Researcher: The target is an F420-non-reducing hydrogenase iron-sulfur subunit D domain-containing protein from bacteria.

Target sequence: MNEKNFTPKIITFCCNHSAYEAADMAGRLNLSYPEGINIIRVPCSGKVDIYHILKAFEKGADGVLVLACYEDNCKYLHGNIRAGKRVKYIKGLLEELGIEKERVEIHNLASNTGFRFVNLVKKMNDKVMELGPLKSIQ

Starting minibinder sequence: DSFFRRMSARIYAAYALNAPPERKARVERRILREARGRRPSEVRRHFRSTIAYYRRSGDPEIAAAFERVLRRFEREGRFNQ

Predicted complex (target, then binder):
């Protein structure tokens, strides 16, 4: 038994037109995923601001996951590319502070991929479990 | 994302995530270095607005960090005149 009270809190921003539909599909397929996954529906991944990601960590998230449309399916022209640049910036900022850059990730997801949604959130949960709670890192 | 937005995000993150003092200092030094390429009046206006915001929101540590950087920026500007 590891740190038996550690359940990673992972704020998962889901694009309304892709990842949120995939999450909904996972629910319809009765697939389970880690209990600390908190889904936030956004109109587009391009609306996920640097401050939204940082506020998630401040409020106790151990990880942040941004699930975006593929480039050719993005409703808000190039929104997923902007989200990718922001995540890259955040990774650099976290490293500057001595925090593991893997605590924030971005992945593309199509609406009809419920199994991929579950796999991505499980993979992220496993990574954050390896890293440990953000608060206990000094 | 603009310079001021990035500058504010770095200081916010360092204090909101309780980074070690050495890391906080490194962030502050980077911001001072980057601010040299800006008009002092723009930097002052942004910092004053940001300080007021964080004081109102109940984040005195973050407000104090911005205040320290501004005081140092103004001190260095005086010596460069």
């Amino acid at each position: 038994m590891n740190e038996k009270n550690f359940t990673p809190k992972i704020i998962t921003f889901c694009c309304n037109h892709s990842a949120y539909e995939a999450a909904d599909m996972a629910g319809r397929l009765n697939l389970s995923y880690p209990e600390g996954i908190n889904i936030i529906r956004v109109p587009c991944s391009g609306k996920v601001d640097i401050y939204h990601i940082l506020k998630a960590f401040e409020k106790g998230a151990d990880g942040v996951l941004v699930l975006a449309c593929y480039e050719d399916n993005c409703k808000y022209l190039h929104g997923n590319i902007r989200a990718g640049k922001r995540v890259k910036y955040i990774k650099g900022l976290l490293e500057e502070l001595g925090i593991e850059k893997e605590r924030v990730e971005i992945h593309n997801l199509a609406s009809n991929t419920g199994f991929r949604f579950v796999n991505l959130v499980k993979k992220m949960n496993d990574k954050v479990m390896e890293l440990g709670p953000l608060k206990s890192i000094q | 994302d603009s310079f001021f937005r990035r500058m504010s995000a770095r200081i916010y993150a360092a204090y909101a995530l309780n980074a070690p003092p050495e890391r906080k200092a490194r962030v502050e030094r980077r911001i001072l270095r980057e601010a040299r390429g800006r008009r002092p009046s723009e930097v002052r206006r942004h910092f004053r607005s940001t300080i007021a915001y964080y004081r109102r929101s109940g984040d005195p540590e973050i407000a104090a960090a911005f205040e320290r950087v501004l005081r140092r920026f103004e001190r260095e500007g005086r010596f460069n005149q």

Modeller: All the structures and binding outcomes here are computed, not measured.

Researcher: In what direction, if any, would A13V+R23F move binding to the target?

Modeller: Sharply downward, by prediction. In the parent, our best design so far, Ala13 sits against the target's Leu54 and Leu93, while Arg23 lies on its Leu97 and hydrogen-bonds to its Glu96 backbone. The mutant has no reliable bound pose. Valine adds bulk and phenylalanine cannot donate that hydrogen bond, so either could contribute.

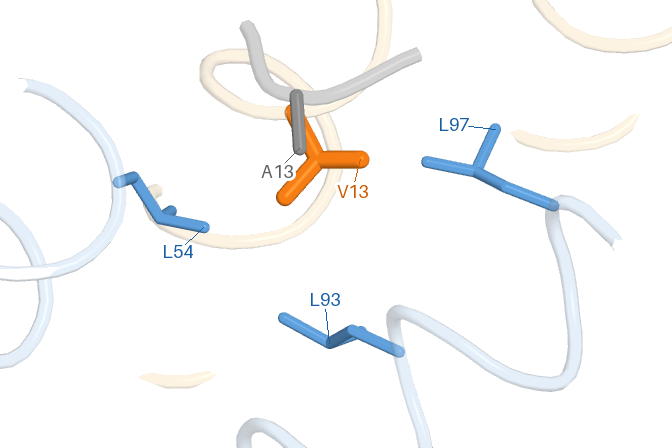
A13V near target Leu54, Leu93 and Leu97, with the old side chain gray, the new one orange and target residues blue. In every panel, a dashed line is a polar contact in that particular model; a bond that most other predictions lack is treated as absent in the text.

Researcher: Is I11V+Y53E harmful or helpful?

Modeller: Harmful, according to the prediction. Neither binder position, in the first and third helices respectively, touches the target steadily before or after. The binder's Val27 loses contact with target Glu96, perhaps through a shift in the fold, but the contacts offer no direct explanation.

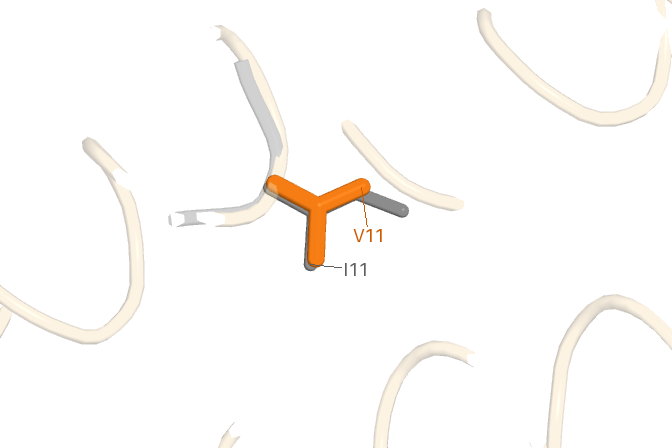
I11V, with no target residue near enough to draw.

Researcher: Would R30E hurt how this binder sticks to the target?

Modeller: No, it is predicted to have no real effect, and the parent stays. Arg30, in the binder's second helix, forms a salt bridge with target Glu96. Glutamate puts like charges together instead, and binder Leu17 loses contact with target Glu58. That even a charge reversal is tolerated suggests this bridge contributes little.

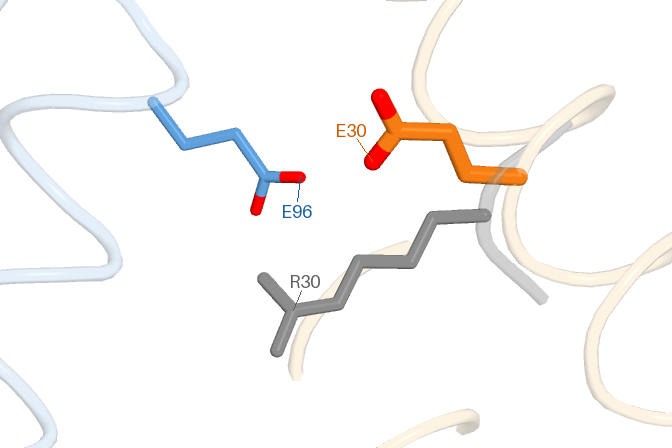
R30E beside target Glu96.

Researcher: In short, what is the expected effect of R10L on binding?

Modeller: It is expected to diminish binding greatly. Arg10, in the first helix, rests on the target's Tyr89 and Leu93, hydrogen-bonds to that tyrosine and forms a salt bridge with Glu96. Leucine keeps only Leu93, and the binder's Arg5 and Leu17 also lose some packing. The site seems to need both arginine's long hydrocarbon stem and its charged tip.

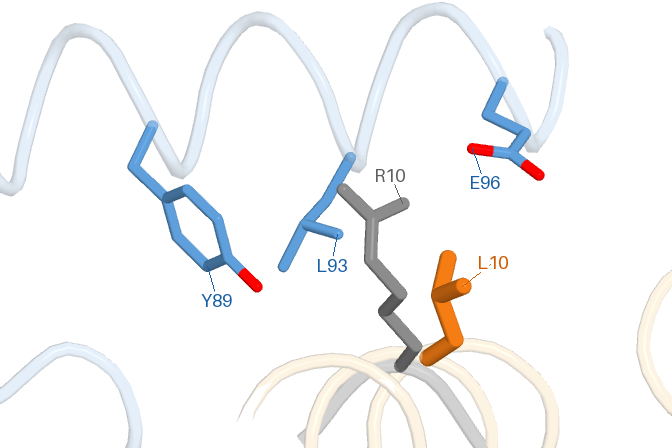
R10L with target Tyr89, Leu93 and Glu96.

Researcher: Would the V27K mutant bind more weakly than the parent, or more strongly?

Modeller: Much more weakly, the prediction says. Val27, in the second helix, sits against target Glu96. Lysine might seem a natural partner for that acid, yet no convincing complex emerges. Possibly a long, charged chain fits poorly where compact valine sat, close to the binder's own arginines.

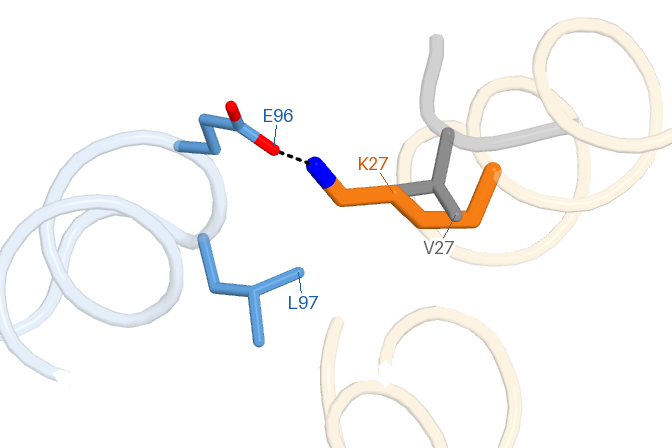
V27K near target Glu96 and Leu97.

Researcher: Which way would D1N+A13P move binding?

Modeller: Far downward, as modelled. Asp1, at the binder's tip, only grazes target Ile50, whereas Ala13 meets the target's Leu54 and Leu93 from within the first helix. The mutant's placement becomes uncertain. Proline disrupts helical hydrogen bonding and is the likelier cause, though the pair does not isolate it.

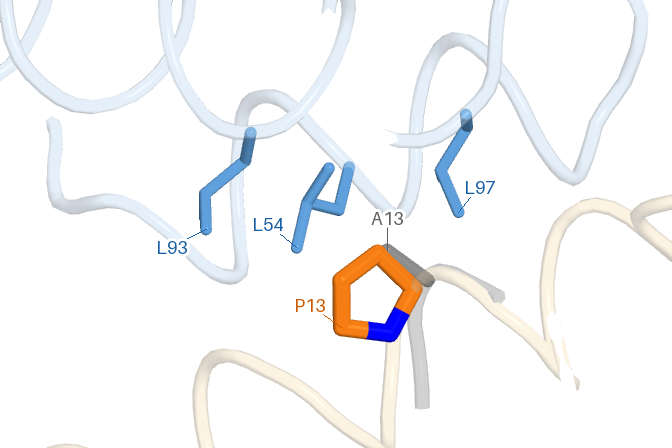
A13P with target Leu54, Leu93 and Leu97.

Researcher: Does D1G+R23E help or harm?

Modeller: It harms predicted binding. Gly1 has no steady target contact. Glu23 only brushes target Glu96, losing arginine's hydrogen bond to that backbone and its contact with Leu97. The binder's Leu17, Ala19 and Val27 lose packing too. An acid probably suits this acidic helix end poorly, but the glycine may share responsibility.

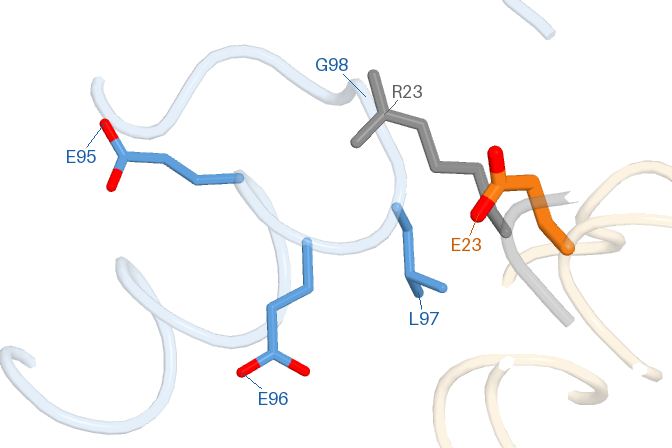
R23E near target Glu95, Glu96, Leu97 and Gly98.

Researcher: Would Y12N hurt binding?

Modeller: Yes, it is predicted to hurt badly. Tyr12, in the first helix, lays its ring against the target's Tyr51 and Leu54 and hydrogen-bonds to Glu58. With asparagine there is no dependable docked structure. Although it can form hydrogen bonds, it presumably lacks the reach and broad surface for this job.

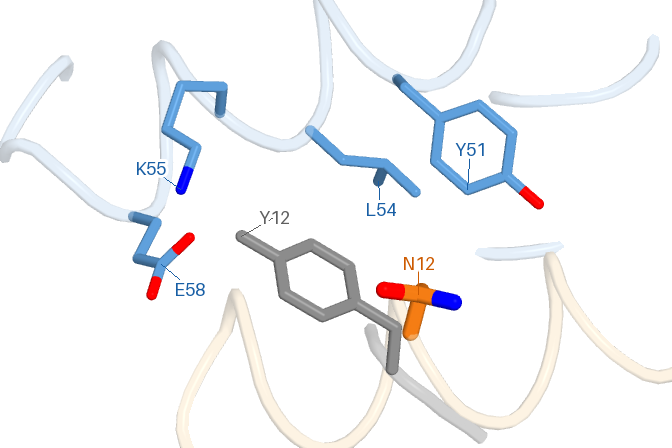
Y12N with target Tyr51, Leu54, Lys55 and Glu58.

Researcher: What effect should I expect from A19L+R23Y?

Modeller: Expect greatly diminished binding. Ala19, in the loop after the first helix, shares target Leu97 with Arg23. The mutant cannot be placed on the target with confidence. Crowding is plausible, as is loss of arginine's hydrogen bond to the target backbone. Every Arg23 replacement so far fares poorly, but always alongside another substitution.

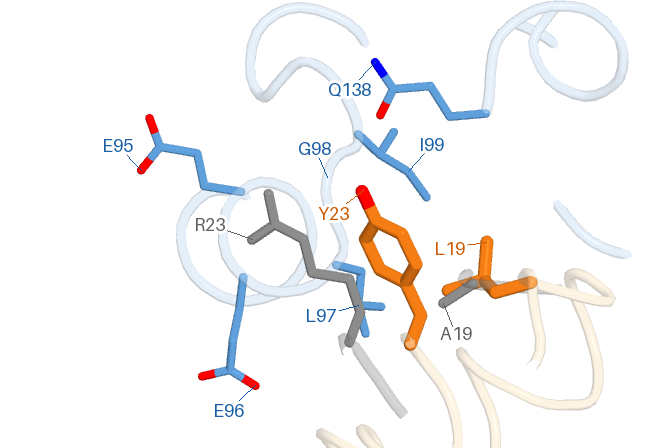
R23Y and A19L near target Glu95, Glu96, Leu97, Gly98, Ile99 and Gln138.

Researcher: Would R5E bind more weakly or more strongly than the parent?

Modeller: More weakly, by prediction. Arg5, early in the first helix, forms a salt bridge with target Asp49 and meets Tyr51 through packing and a hydrogen bond from its own backbone. Glutamate scarcely reaches Tyr51, and binder Leu17 again loses target Glu58. The cost could come from the lost contacts or from bringing an acid toward Asp49.

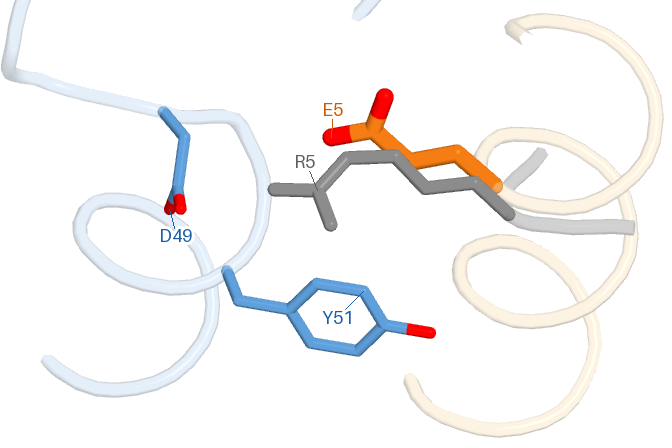
R5E with target Asp49 and Tyr51.

Researcher: In what direction would A13V alone move binding?

Modeller: Downward in the prediction, though less than with R23F, which suggests the phenylalanine adds its own damage. Valine keeps the target's Leu54 and Leu93 and adds Leu97, and binder Asp1 gains a salt bridge with target Arg86. However, binder Leu17 loses target Glu58. Despite the new contacts, the branched side chain may prevent the helix from seating closely.

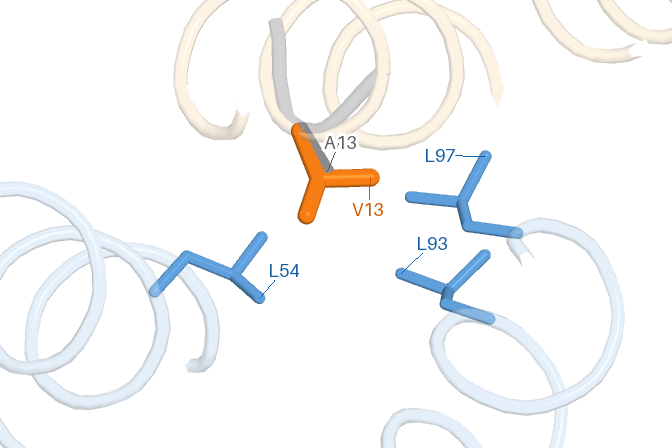
A13V with target Leu54, Leu93 and Leu97.

Researcher: Is L17F harmful or helpful?

Modeller: Harmful, as computed. Leu17, late in the first helix, contacts the target's Phe57, Glu58 and Ile99. Phenylalanine trades Glu58 for Leu54 and Leu97, while binder Ala19 loses its hold on Leu97. The ring suits the hydrophobic surroundings chemically, but its shape may displace the neighbouring loop.

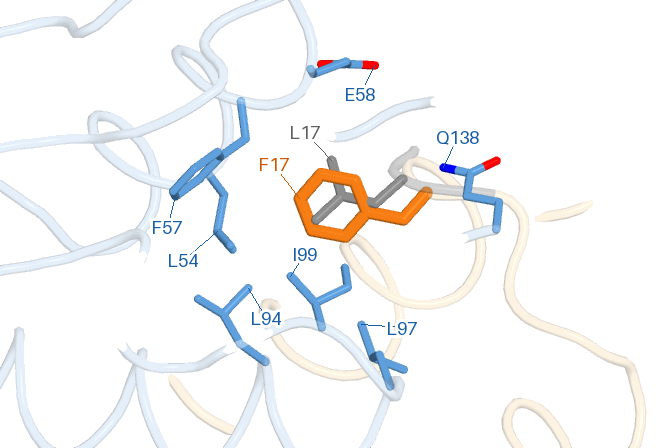
L17F among target Leu54, Phe57, Glu58, Leu94, Leu97, Ile99 and Gln138.

Researcher: Would A13Q hurt how the binder sticks?

Modeller: Yes, severely, according to the prediction. Alanine's fit against the target's Leu54 and Leu93 gives way to no trustworthy pose at all. Glutamine brings both length and a polar amide into a hydrophobic spot. Together with valine and proline, it suggests this position needs something small that favors a helix.

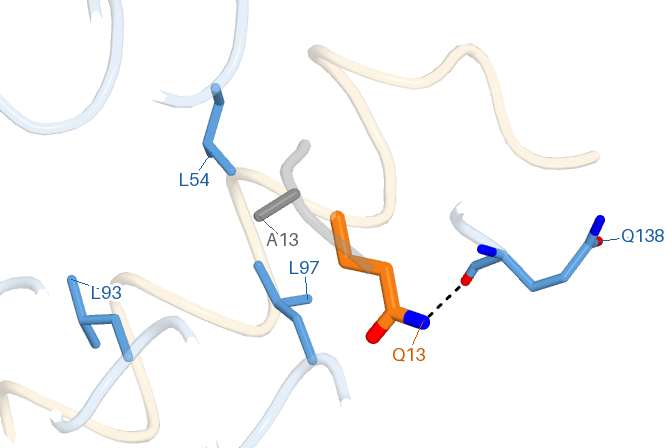
A13Q near target Leu54, Leu93, Leu97 and Gln138.

Researcher: Briefly, what is the expected effect of R6Y+T50S?

Modeller: It is expected to enhance binding, and this mutant becomes the parent. Arg6, in the first helix, touches only target Tyr89. Tyrosine keeps that contact, adds a hydrogen bond to it through its own backbone, and reaches target Ile50. The binder's position 50, in the third helix, has no steady target contact as threonine or serine. A ring spanning those hydrophobic side chains is the plausible explanation, though T50S could contribute.

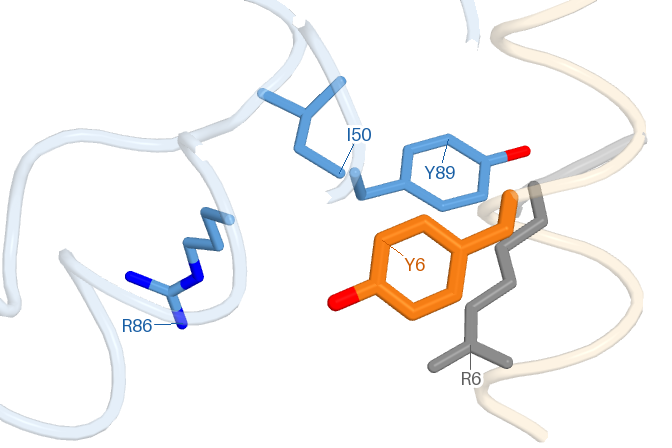
R6Y with target Ile50, Arg86 and Tyr89.

Researcher: Would adding D59R make binding weaker or stronger?

Modeller: Stronger, the prediction says, so it is carried forward too. The binder's Asp59 lies in a loop, close to the like-charged target Glu58 in the starting design and without a steady contact in the current parent. Arginine forms a salt bridge with Glu58, apparently turning an unhelpful position into a useful one.

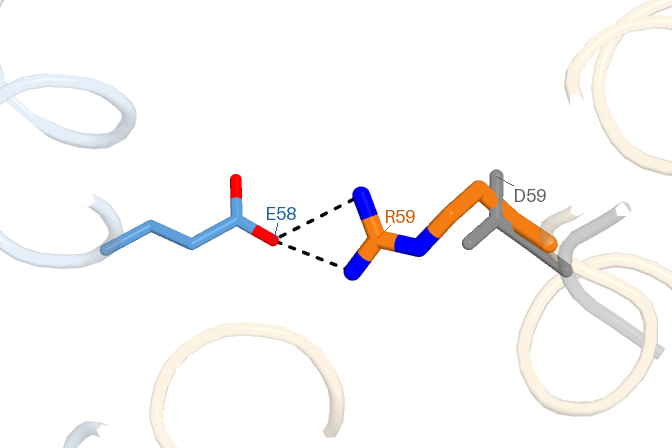
D59R beside target Glu58.

Researcher: Which way would L17N move binding?

Modeller: Steeply downward, as modelled. In this parent, Leu17 contacts the target's Phe57, Glu58 and Ile99, and its backbone hydrogen-bonds to Ser136. Asparagine retains only Ile99. Binder Tyr12 gains packing on target Glu58, but the effects spread to the far end of the helix, where Asp1 loses a salt bridge to target Arg86 and Arg5 its hydrogen bond to Tyr51. A short polar residue seems to cover this hydrophobic patch even less well than a bulky ring.

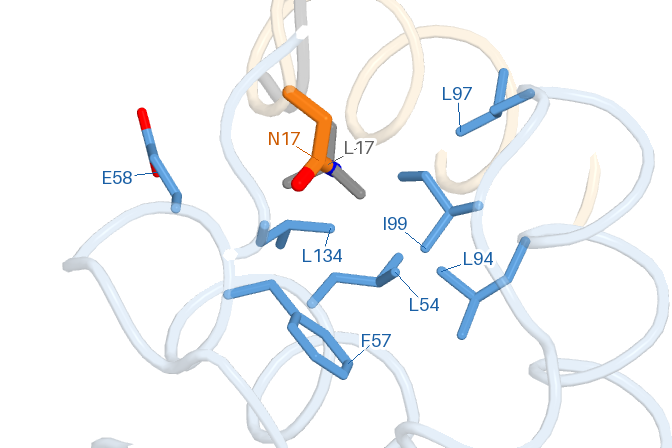
L17N among target Leu54, Phe57, Glu58, Leu94, Leu97, Ile99 and Leu134.

Researcher: Is R5M harmful or helpful?

Modeller: Neither, by prediction, so Arg5 stays. Methionine gives up the salt bridge with target Asp49 and only skims Tyr51, while binder Asp1 no longer sits close to the like-charged Asp49. Arginine's contacts therefore look dispensable. The setback with R5E may owe more to the added negative charge, although the parents differ.

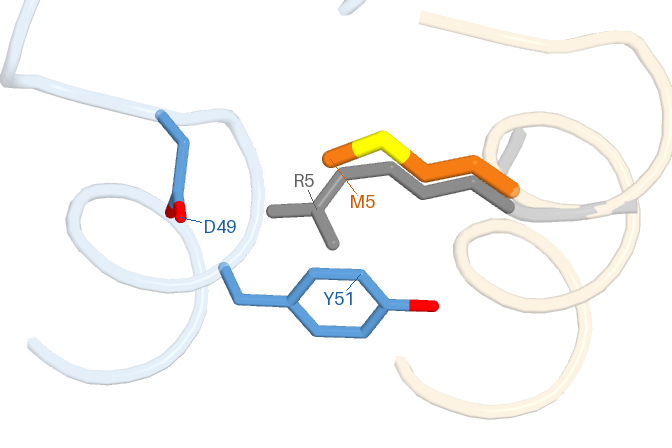
R5M with target Asp49 and Tyr51.

Researcher: Would L32A hurt binding?

Modeller: No, it is actually predicted to help, and it is kept. Position 32, in the second helix, has no steady target contact with either side chain. Binder Asp1 moves clear of target Asp49, but the hydrogen bonds from Arg5 to target Tyr51 and from Arg10 to target Tyr89 disappear. These contacts do not readily explain the gain.

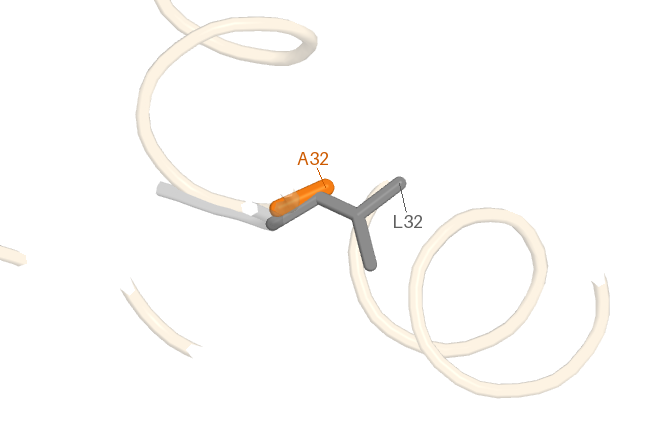
L32A, with no target residue close enough to show.

Researcher: Which design is best overall?

Modeller: The one carrying R6Y+T50S+D59R+L32A. Its modelled interface is confident, and it is predicted to bind far better than the starting design.

Final sequence: DSFFRYMSARIYAAYALNAPPERKARVERRIAREARGRRPSEVRRHFRSSIAYYRRSGRPEIAAAFERVLRRFEREGRFNQ

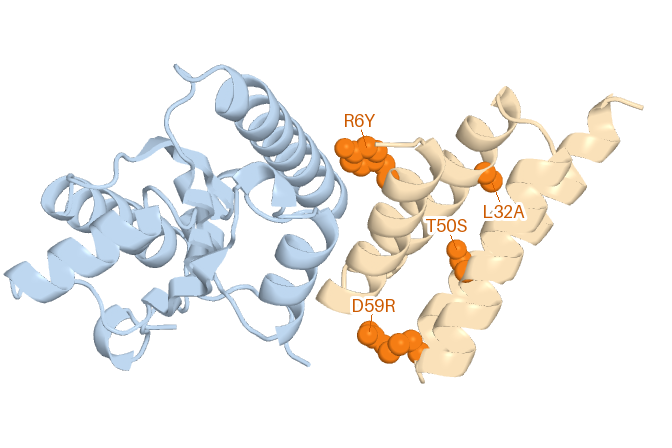
The whole final complex, with the target pale blue, the binder pale orange and side chains that differ from the start as orange spheres.

Researcher: What does this target want from a binder?

Modeller: The predictions favor a helix fitted closely to the target's hydrophobic surface, with positive residues reaching the surrounding acids. On that helix, they favor arginine at 10 for target Tyr89, Leu93 and Glu96, tyrosine at 12 for Tyr51, Leu54 and Glu58, tiny alanine at 13 against Leu54 and Leu93, and leucine at 17 for Phe57 and Ile99.

Around that core, they favor compact valine at binder position 27 and arginine at 59, facing target Glu58. Tyrosine at 6, across target Ile50 and Tyr89, and arginine at 23, bonding to the backbone around target Glu96, also look valuable, though that evidence comes from paired substitutions. The salt bridges from binder positions 5 and 30 seem optional.

The predictions argue against extra bulk at binder positions 13 and 17, short polar residues at 12 and 17, leucine at 10, lysine at 27 and an acid at 5. In this core, a close fit appears to matter more than adding contacts.